# Side-chain changes in an antibody Fv against a halobacterial output domain

The target is a halobacterial output domain-containing protein from Natrialbaceae, and the sequence used may be a single domain of it. The site combines a helical stretch with a strand and the loop leading into that strand.

Target sequence: MATEHHRNDIGGNSSTDEQTYVFSPEKAPSLAVVEAVASASETDPTAIPPLYDAIEPDALDATFESASSQPGATRRVSFSYDGFDVTVDGGPAVTVTLE

Starting Fv: VH: EVQLVESGGGLVQPGGSLRLSCAASGFVYVLFLMNWVRQAPGKGLEWVGEIRNKLLGYTTHYAESVKGRFTISRDDSKNSLYLQMNSLKTEDTAVYYCARGELGGGSIKVETDDPNPWGQGTTVTVSS VL: DIVMTQTPLSLSVTPGQPASISCKSSQSLVDSFGDDELNWVLQKPGQSPQRLIYEASNRDSGVPDRFSGSGSGTDFTLKISRVEAEDVGVYYCMQEASRLTFGQGTKLEIK

Modelled complex:
């Protein structure tokens, strides 16, 4: 289940419009990224560029597999994808931020 | 727990060769740029070279002092990093560390809160 | 290559007193994600280096809060609010904005 948190930042509280998407902890981060980007661009997920051109999806998913249970786990991965600066945060939920 | 364990150091004569290994565990190795860094006795830290990840074509870069003599490679299936050192000189005497790199300023950045991304080091002594 | 200049190169500090180390880079260390790629590393006598601070101001897990990092762009500072005996060693700044380069090191001693 995905919950969109759309911050409307028009007129100068920050320098960029930022969109944050929150997914259930069972959602694969690679799928969460594709879904967030498709939603933000108002595009069918099958029509956006393949994620593997930006980051290896299985490696992204593996990075967060232990985030909920182990010290020293990866807490954040940032990369460029489909014109967005994408940030994935690990924690109690999978969080994707697009700028 | 992130661990980096270097091995393969030893005593060698000038002109000789050694191969160093670094075994990585506790993180998704394939995403990371990896570095070799050395420290001569009584001196500061000196970068030796880097190898980038698969997505960036495993490209390598070297300090001028070792270019043409040292070769970095990696085996992602074994979470291992290697340094082949040929034509060794007395100036190469140092403790050699492997170090996990972040791709800050590149296309991918991975942030962890690991307490120590450095290995324990392996000693190379080049003397006649 | 980005040149890293540390000052001072040596500190002798009475226990319980503060210490401050400066690091200046020859060019900005801000990466494309907006973060300062400046780390502080401590090498205790006879040990391998250990990271204390990443991205200019974030303490690694287990690092005491008496250590703090600050600065941005090209000017960075490490502060130890109350120096303790276990803090002795050589402190390096290092940058990851490009090919790794290191400051010369600052040797901290207790007097």
């Amino acid at each position: 289940m995905a919950t969109e948190h759309h911050r409307n930042d028009i007129g100068g509280n920050s320098s960029t419009d930022e969109q944050t998407y929150v997914f259930s902890p069972e959602k694969a981060p690679s799928l969460a990224v594709v879904e967030a980007v498709a939603s933000a661009s108002e595009t069918d997920p099958t029509a956006i560029p393949p994620l593997y051109d930006a980051i290896e999806p299985d490696a992204l998913d593996a990075t967060f597999e232990s985030a909920s249970s182990q010290p020293g786990a990866t807490r954040r991965v940032s990369f460029s994808y489909d014109g967005f600066d994408v940030t994935v945060d690990g924690g109690p939920a999978v969080t994707v931020t697009l700028e | 727990e992130v661990q980096l364990v270097e091995s393969g150091g030893g005593l060698v004569q000038p002109g000789g060769s050694l191969r160093l290994s670094c075994a990585a565990s506790g993180f998704v190795y394939v995403l990371f740029l990896m570095n070799w860094v050395r420290q001569a006795p009584g001196k500061g830290l000196e970068w030796v070279g880097e190898i980038r990840n698969k997505l960036l074509g495993y490209t390598t870069h070297y300090a001028e002092s070792v270019k043409g003599r040292f070769t970095i490679s990696r085996d992602d299936s074994k979470n291992s990093l290697y340094l082949q050192m040929n034509s060794l000189k007395t100036e190469d005497t140092a403790v050699y560390y492997c170090a996990r790199g972040e791709l800050g300023g590149g296309s991918i950045k991975v942030e962890t809160d690991d307490p120590n991304p450095w290995g324990q080091g392996t000693t190379v002594t080049v003397s006649s | 290559d980005i040149v890293m200049t540390q000052t001072p190169l040596s500190l002798s500090v009475t226990p319980g007193q503060p210490a401050s180390i400066s690091c200046k880079s020859s060019q900005s260390l801000v990466d494309s994600f907006g973060d300062d790629e400046l780390n502080w590393v401590l090498q205790k006598p006879g040990q391998s280096p250990q990271r204390l601070i990443y991205e200019a101001s974030n303490r690694d897990s287990g690092v005491p809060d008496r250590f703090s990092g600050s600065g941005s762009g090209t000017d960075f500072t490490l502060k130890i609010s109350r120096v303790e005996a276990e803090d002795v060693g050589v402190y390096y700044c290092m940058q990851e904005a490009s090919r790794l380069t290191f400051g010369q090191g600052t040797k901290l001693e207790i007097k």

All structures and outcomes here are expectations from a structure prediction model, not measurements, and real binding may differ.

Binder residues carry the prefix H: (heavy chain) or L: (light chain), and target residues carry none. Numbering is sequential along each chain. Each round alters the best design so far, called the reference.

At the start, H:V28 and H:L31 of CDR-H1 rest on the target helix containing A59, A62 and T63. In CDR-H3, H:I108 meets I55, and H:K109 to H:D114 run along the target from S78 back to G72. L:F33 of CDR-L1 lies against S78 and F79.

Round 1. The predicted annotation for V to W at position H:28 is affinity-reducing. Valine sits against A62 and T63, whereas the tryptophan variant cannot be placed reliably. The helix surface probably accommodates a compact nonpolar group more easily than a bulky indole. Valine stays.

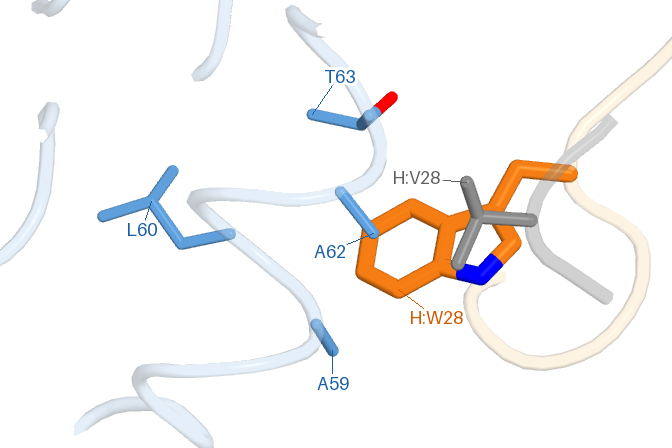
V to W at position H:28 beside target A59, L60, A62 and T63, with the old side chain gray, the new one orange and target residues blue. Dashes in these pictures mark polar contacts in a single prediction; only those that persist from model to model count as bonds in the text.

Round 2. According to the prediction, the variant with K to H at position H:109 and D to N at position H:114 binds far worse than the reference. H:K109 forms a backbone-to-backbone hydrogen bond with S78, and H:D114 touches G72. The variant has no dependable pose. Histidine could make the same backbone bond, so altered charge or shape may be responsible, but the two changes cannot be judged separately. Neither is kept.

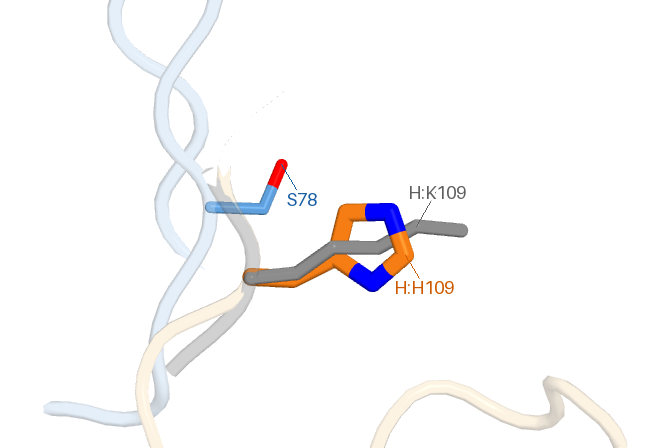
K to H at position H:109, with target S78.

Round 3. In silico, T to V at position H:112 with F to E at position L:33 should lower affinity greatly. H:T112 lies against T74 and L:F33 covers S78 and F79, but the variant's placement is uncertain. Valine removes a hydroxyl, while glutamate puts a charge where an aromatic ring was packed. Either could contribute, and both are dropped.

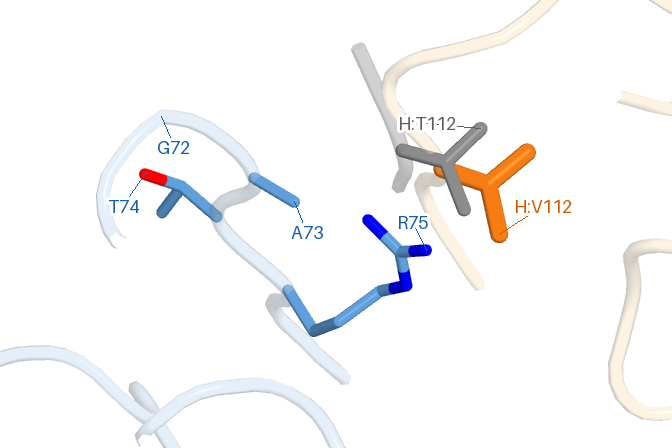
T to V at position H:112, with target G72, A73, T74 and R75.

Round 4. Modelled on the target, L to V at position L:29 is a probable improvement. Neither side chain makes a lasting target contact from this CDR-L1 position. Elsewhere, H:L31 gains nonpolar packing against I55. The shorter residue may subtly alter how the Fv sits, although the contacts do not show how. This variant becomes the reference.

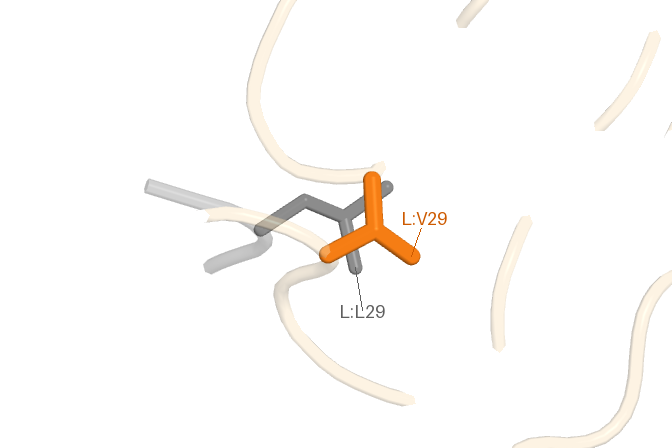
L to V at position L:29, with no target residue near enough to draw.

Round 5. When S to I at position H:107 is introduced into the reference, predicted binding declines sharply. This CDR-H3 serine only grazes S78, F79 and S80, and isoleucine grazes the first two. Such faint contacts explain little, but a larger, beta-branched residue may disturb the loop just before it meets the target strand. Serine stays.

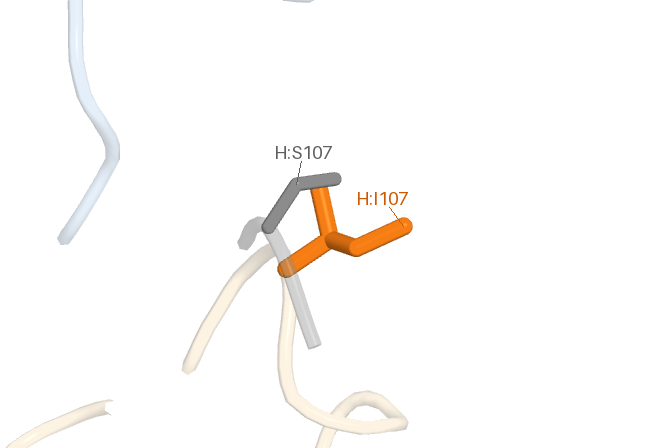
S to I at position H:107, with no target residue in drawing range.

Round 6. E to A at position L:37 is expected to leave the Fv binding more tightly. Neither residue has a steady target contact from this part of CDR-L1, so the interface offers no direct explanation. Removing a carboxylate might ease electrostatic strain among the binder's own loops. L:A37 joins L:V29 in the reference.

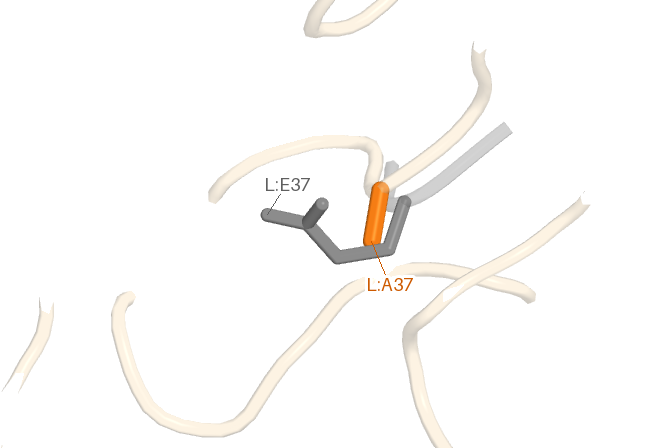
E to A at position L:37, with no target residue close enough to show.

Round 7. On the updated reference, the computed annotation for S to I at position H:107 is strongly affinity-reducing. This time both residues brush S78, F79 and S80. The loss of the light S80 contact in round 5 is therefore unlikely to explain the penalty, and an effect on loop shape remains plausible. The change is discarded.

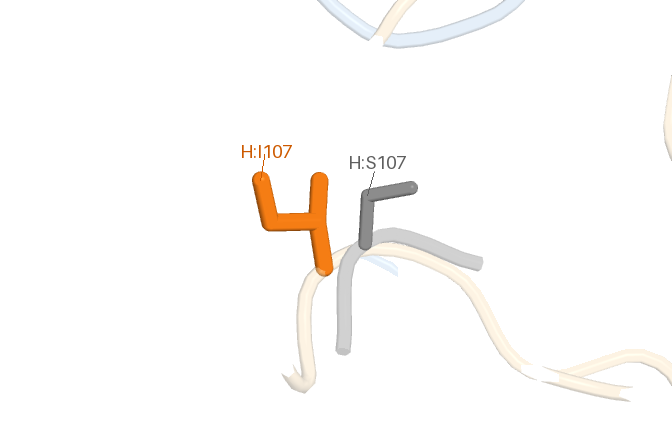
S to I at position H:107, with no target residue near enough to draw.

Round 8. According to the prediction, the variant with T to D at position H:112 binds worse than the reference. Threonine now packs against R75, and aspartate does the same without gaining a salt bridge. Placing an acid beside arginine does not guarantee an ion pair, and threonine's branched shape may better support an extended backbone. Threonine stays.

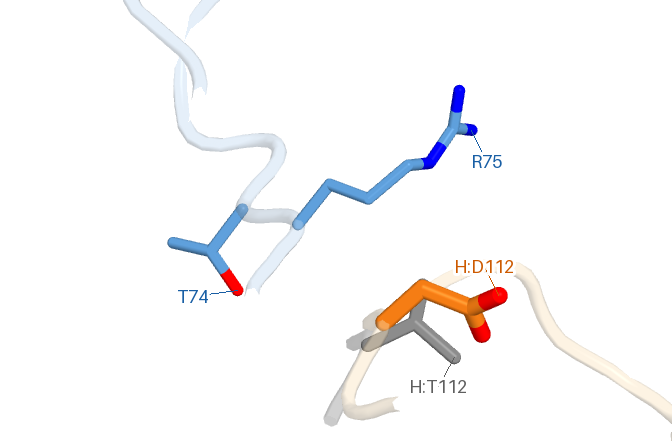
T to D at position H:112, with target T74 and R75.

Round 9. In silico, L to K at position H:31 should lower affinity substantially. Leucine covers I55 and A59, while the lysine variant finds no trustworthy pose. Both target side chains are nonpolar, so they probably cannot compensate a charged amine for the water it would lose. Leucine is retained.

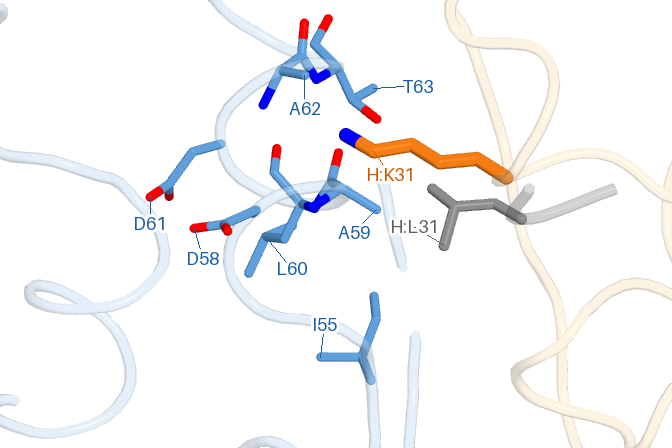
L to K at position H:31, laid onto the earlier design's pose, with target I55 and D58 through T63.

Round 10. Modelled on the target, E to W at position H:111 is a probable impairment. Tryptophan preserves glutamate's backbone hydrogen bond and packing with R76, and it also reaches S78. However, the reference's salt bridge between H:D114 and R75 disappears. The added packing apparently fails to offset that loss or the removal of an acid near the target's arginines. Glutamate stays.

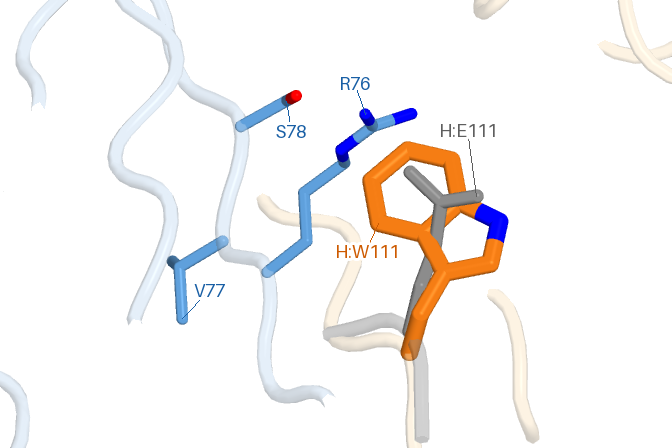
E to W at position H:111, with target R76, V77 and S78.

Round 11. When E to N at position H:111 and T to D at position H:112 enter the reference together, computed binding declines steeply. The original pair bonds to the R76 backbone and lies against R75 and R76, whereas the variant cannot be positioned with confidence. Aspartate alone is less damaging in round 8, which suggests that asparagine adds to the cost, perhaps because both residues are poor strand formers. The reference stands.

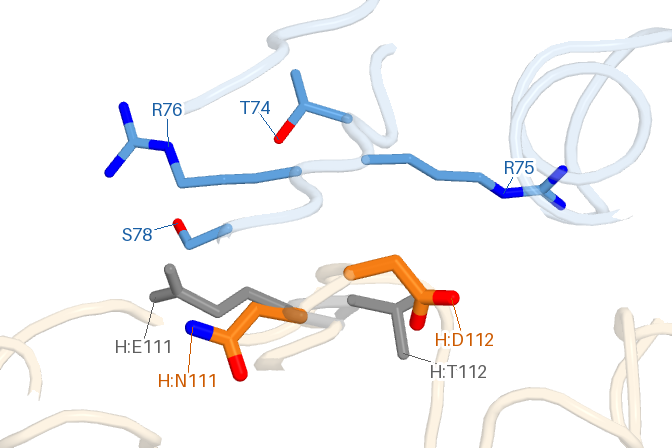
E to N at position H:111 and T to D at position H:112, with target T74, R75, R76 and S78.

Round 12. Together, N to I at position H:53 and F to Y at position L:33 are expected to leave the Fv binding more tightly. Position H:53, in CDR-H2, has no persistent target contact before or after. At L:33, phenylalanine rests only on S78 in the reference, while tyrosine packs against S78 and F79 and hydrogen-bonds to the S78 backbone. A ring with an added hydroxyl plausibly suits this strand, but its effect is not isolated from that of H:I53. Both changes are carried forward.

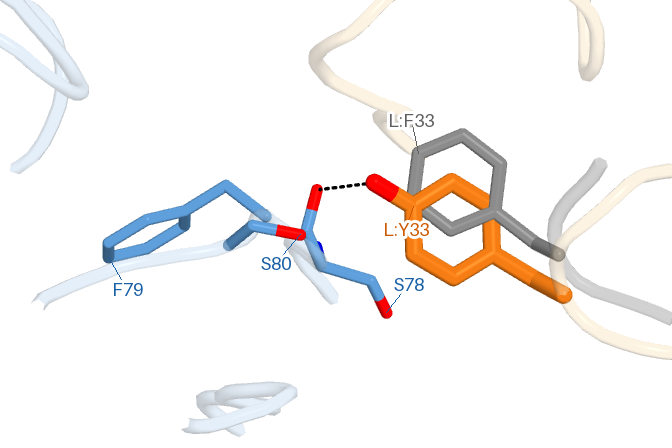
F to Y at position L:33, with target S78, F79 and S80.

Round 13. The predicted annotation for L to G at position H:103 is roughly affinity-neutral. Neither residue engages the target steadily, so this CDR-H3 side chain appears to contribute little. With no clear gain, the reference keeps leucine.

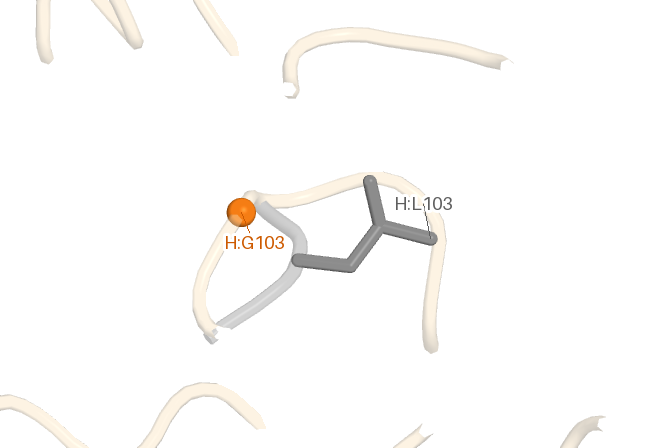
L to G at position H:103, with no target residue in drawing range.

Round 14. According to the prediction, the variant with S to I at position H:107 binds worse than the current reference. Serine skims S78, F79 and S80, and isoleucine skims only S78 and F79. The penalty is milder than in rounds 5 and 7, but its recurrence in different backgrounds suggests a preference of the loop itself. Serine stays.

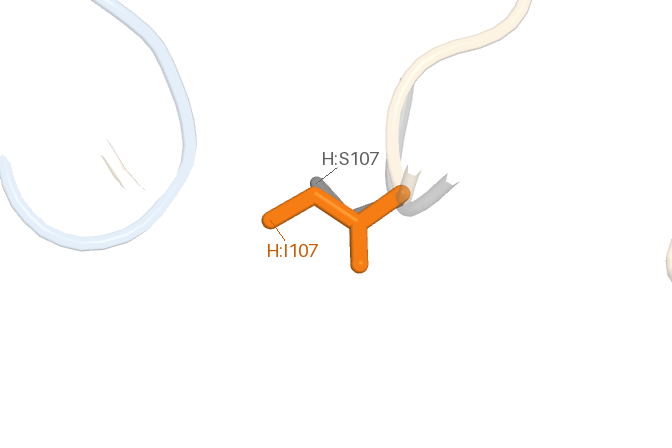
S to I at position H:107, with no target residue close enough to show.

Round 15. In silico, V to Q at position H:30 should lower affinity. This CDR-H1 valine scarcely reaches A59, whereas glutamine packs against it, so closer contact does not account for the result. A flexible polar side chain may be a poor partner for alanine's methyl group, or may support the loop less well. Valine is retained.

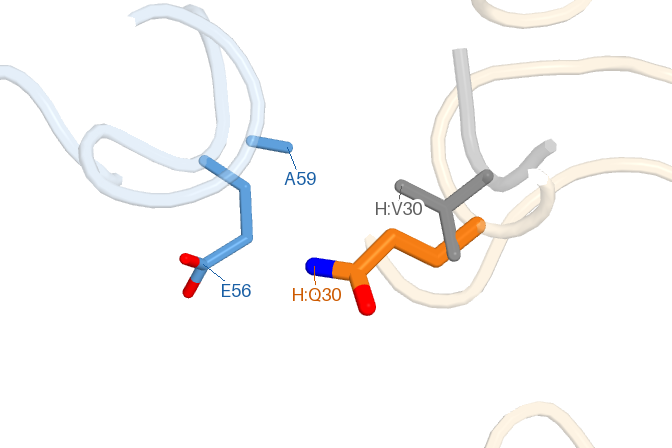
V to Q at position H:30, with target E56 and A59.

Round 16. Modelled on the target, V to M at position H:110 is a probable impairment, and a large one. Valine sits against V77, between the two binder residues that pair with the target backbone. The methionine variant has no reliable pose. Methionine is also nonpolar, so valine's short, branched shape is probably what matters. The change is not kept.

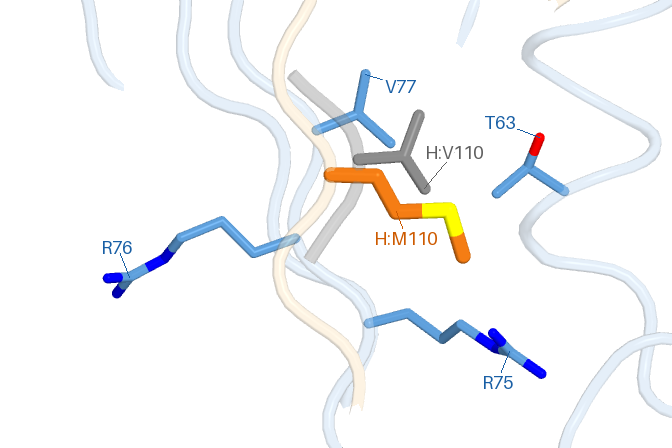
V to M at position H:110, with target T63, R75, R76 and V77.

The best design overall is the reference established in round 12, which carries L:V29, L:A37, H:I53 and L:Y33. It is predicted to bind far better than the starting Fv, and its interface is modelled with confidence.

Final Fv: VH: EVQLVESGGGLVQPGGSLRLSCAASGFVYVLFLMNWVRQAPGKGLEWVGEIRIKLLGYTTHYAESVKGRFTISRDDSKNSLYLQMNSLKTEDTAVYYCARGELGGGSIKVETDDPNPWGQGTTVTVSS VL: DIVMTQTPLSLSVTPGQPASISCKSSQSVVDSYGDDALNWVLQKPGQSPQRLIYEASNRDSGVPDRFSGSGSGTDFTLKISRVEAEDVGVYYCMQEASRLTFGQGTKLEIK

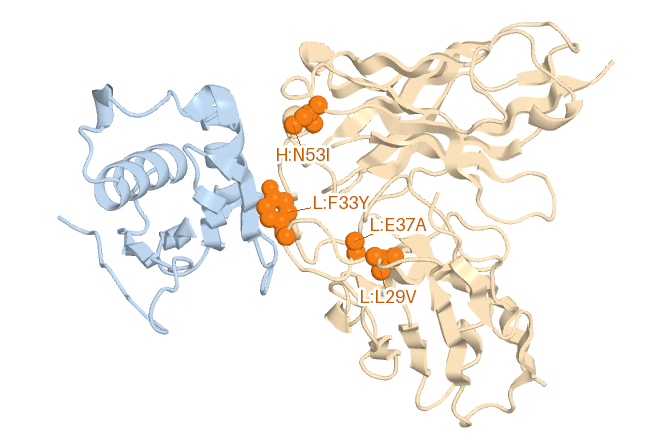
The whole final complex, with the target pale blue, the binder pale orange and side chains that differ from the start as orange spheres.

Against this target, the predictions favor an extended CDR-H3 paired with the target strand. H:K109 and H:E111 make backbone hydrogen bonds with S78 and R76, and a compact valine at H:110 meets V77 between them. H:T112 and H:D113 bond to the backbone of T74, with H:D113 also touching A73. Among the residues tried, glutamate is preferred at H:111 and threonine at H:112.

On the helical side, the predictions favor aliphatic side chains of modest size. H:V28 lies against A59, A62 and T63, while H:L31, H:L55 and H:I108 gather around I55. Over S78 and F79, the favored design has an aromatic ring able to hydrogen-bond, L:Y33, tested only alongside H:I53. Smaller residues at L:29 and L:37 appear to help indirectly.

The predictions disfavor great bulk at H:28 or H:111, glutamine at H:30, lysine at H:31, isoleucine at H:107 and a longer side chain at H:110. They also caution against adding contact for its own sake, since the variants at H:30 and H:111 that gain packing are both expected to bind less tightly.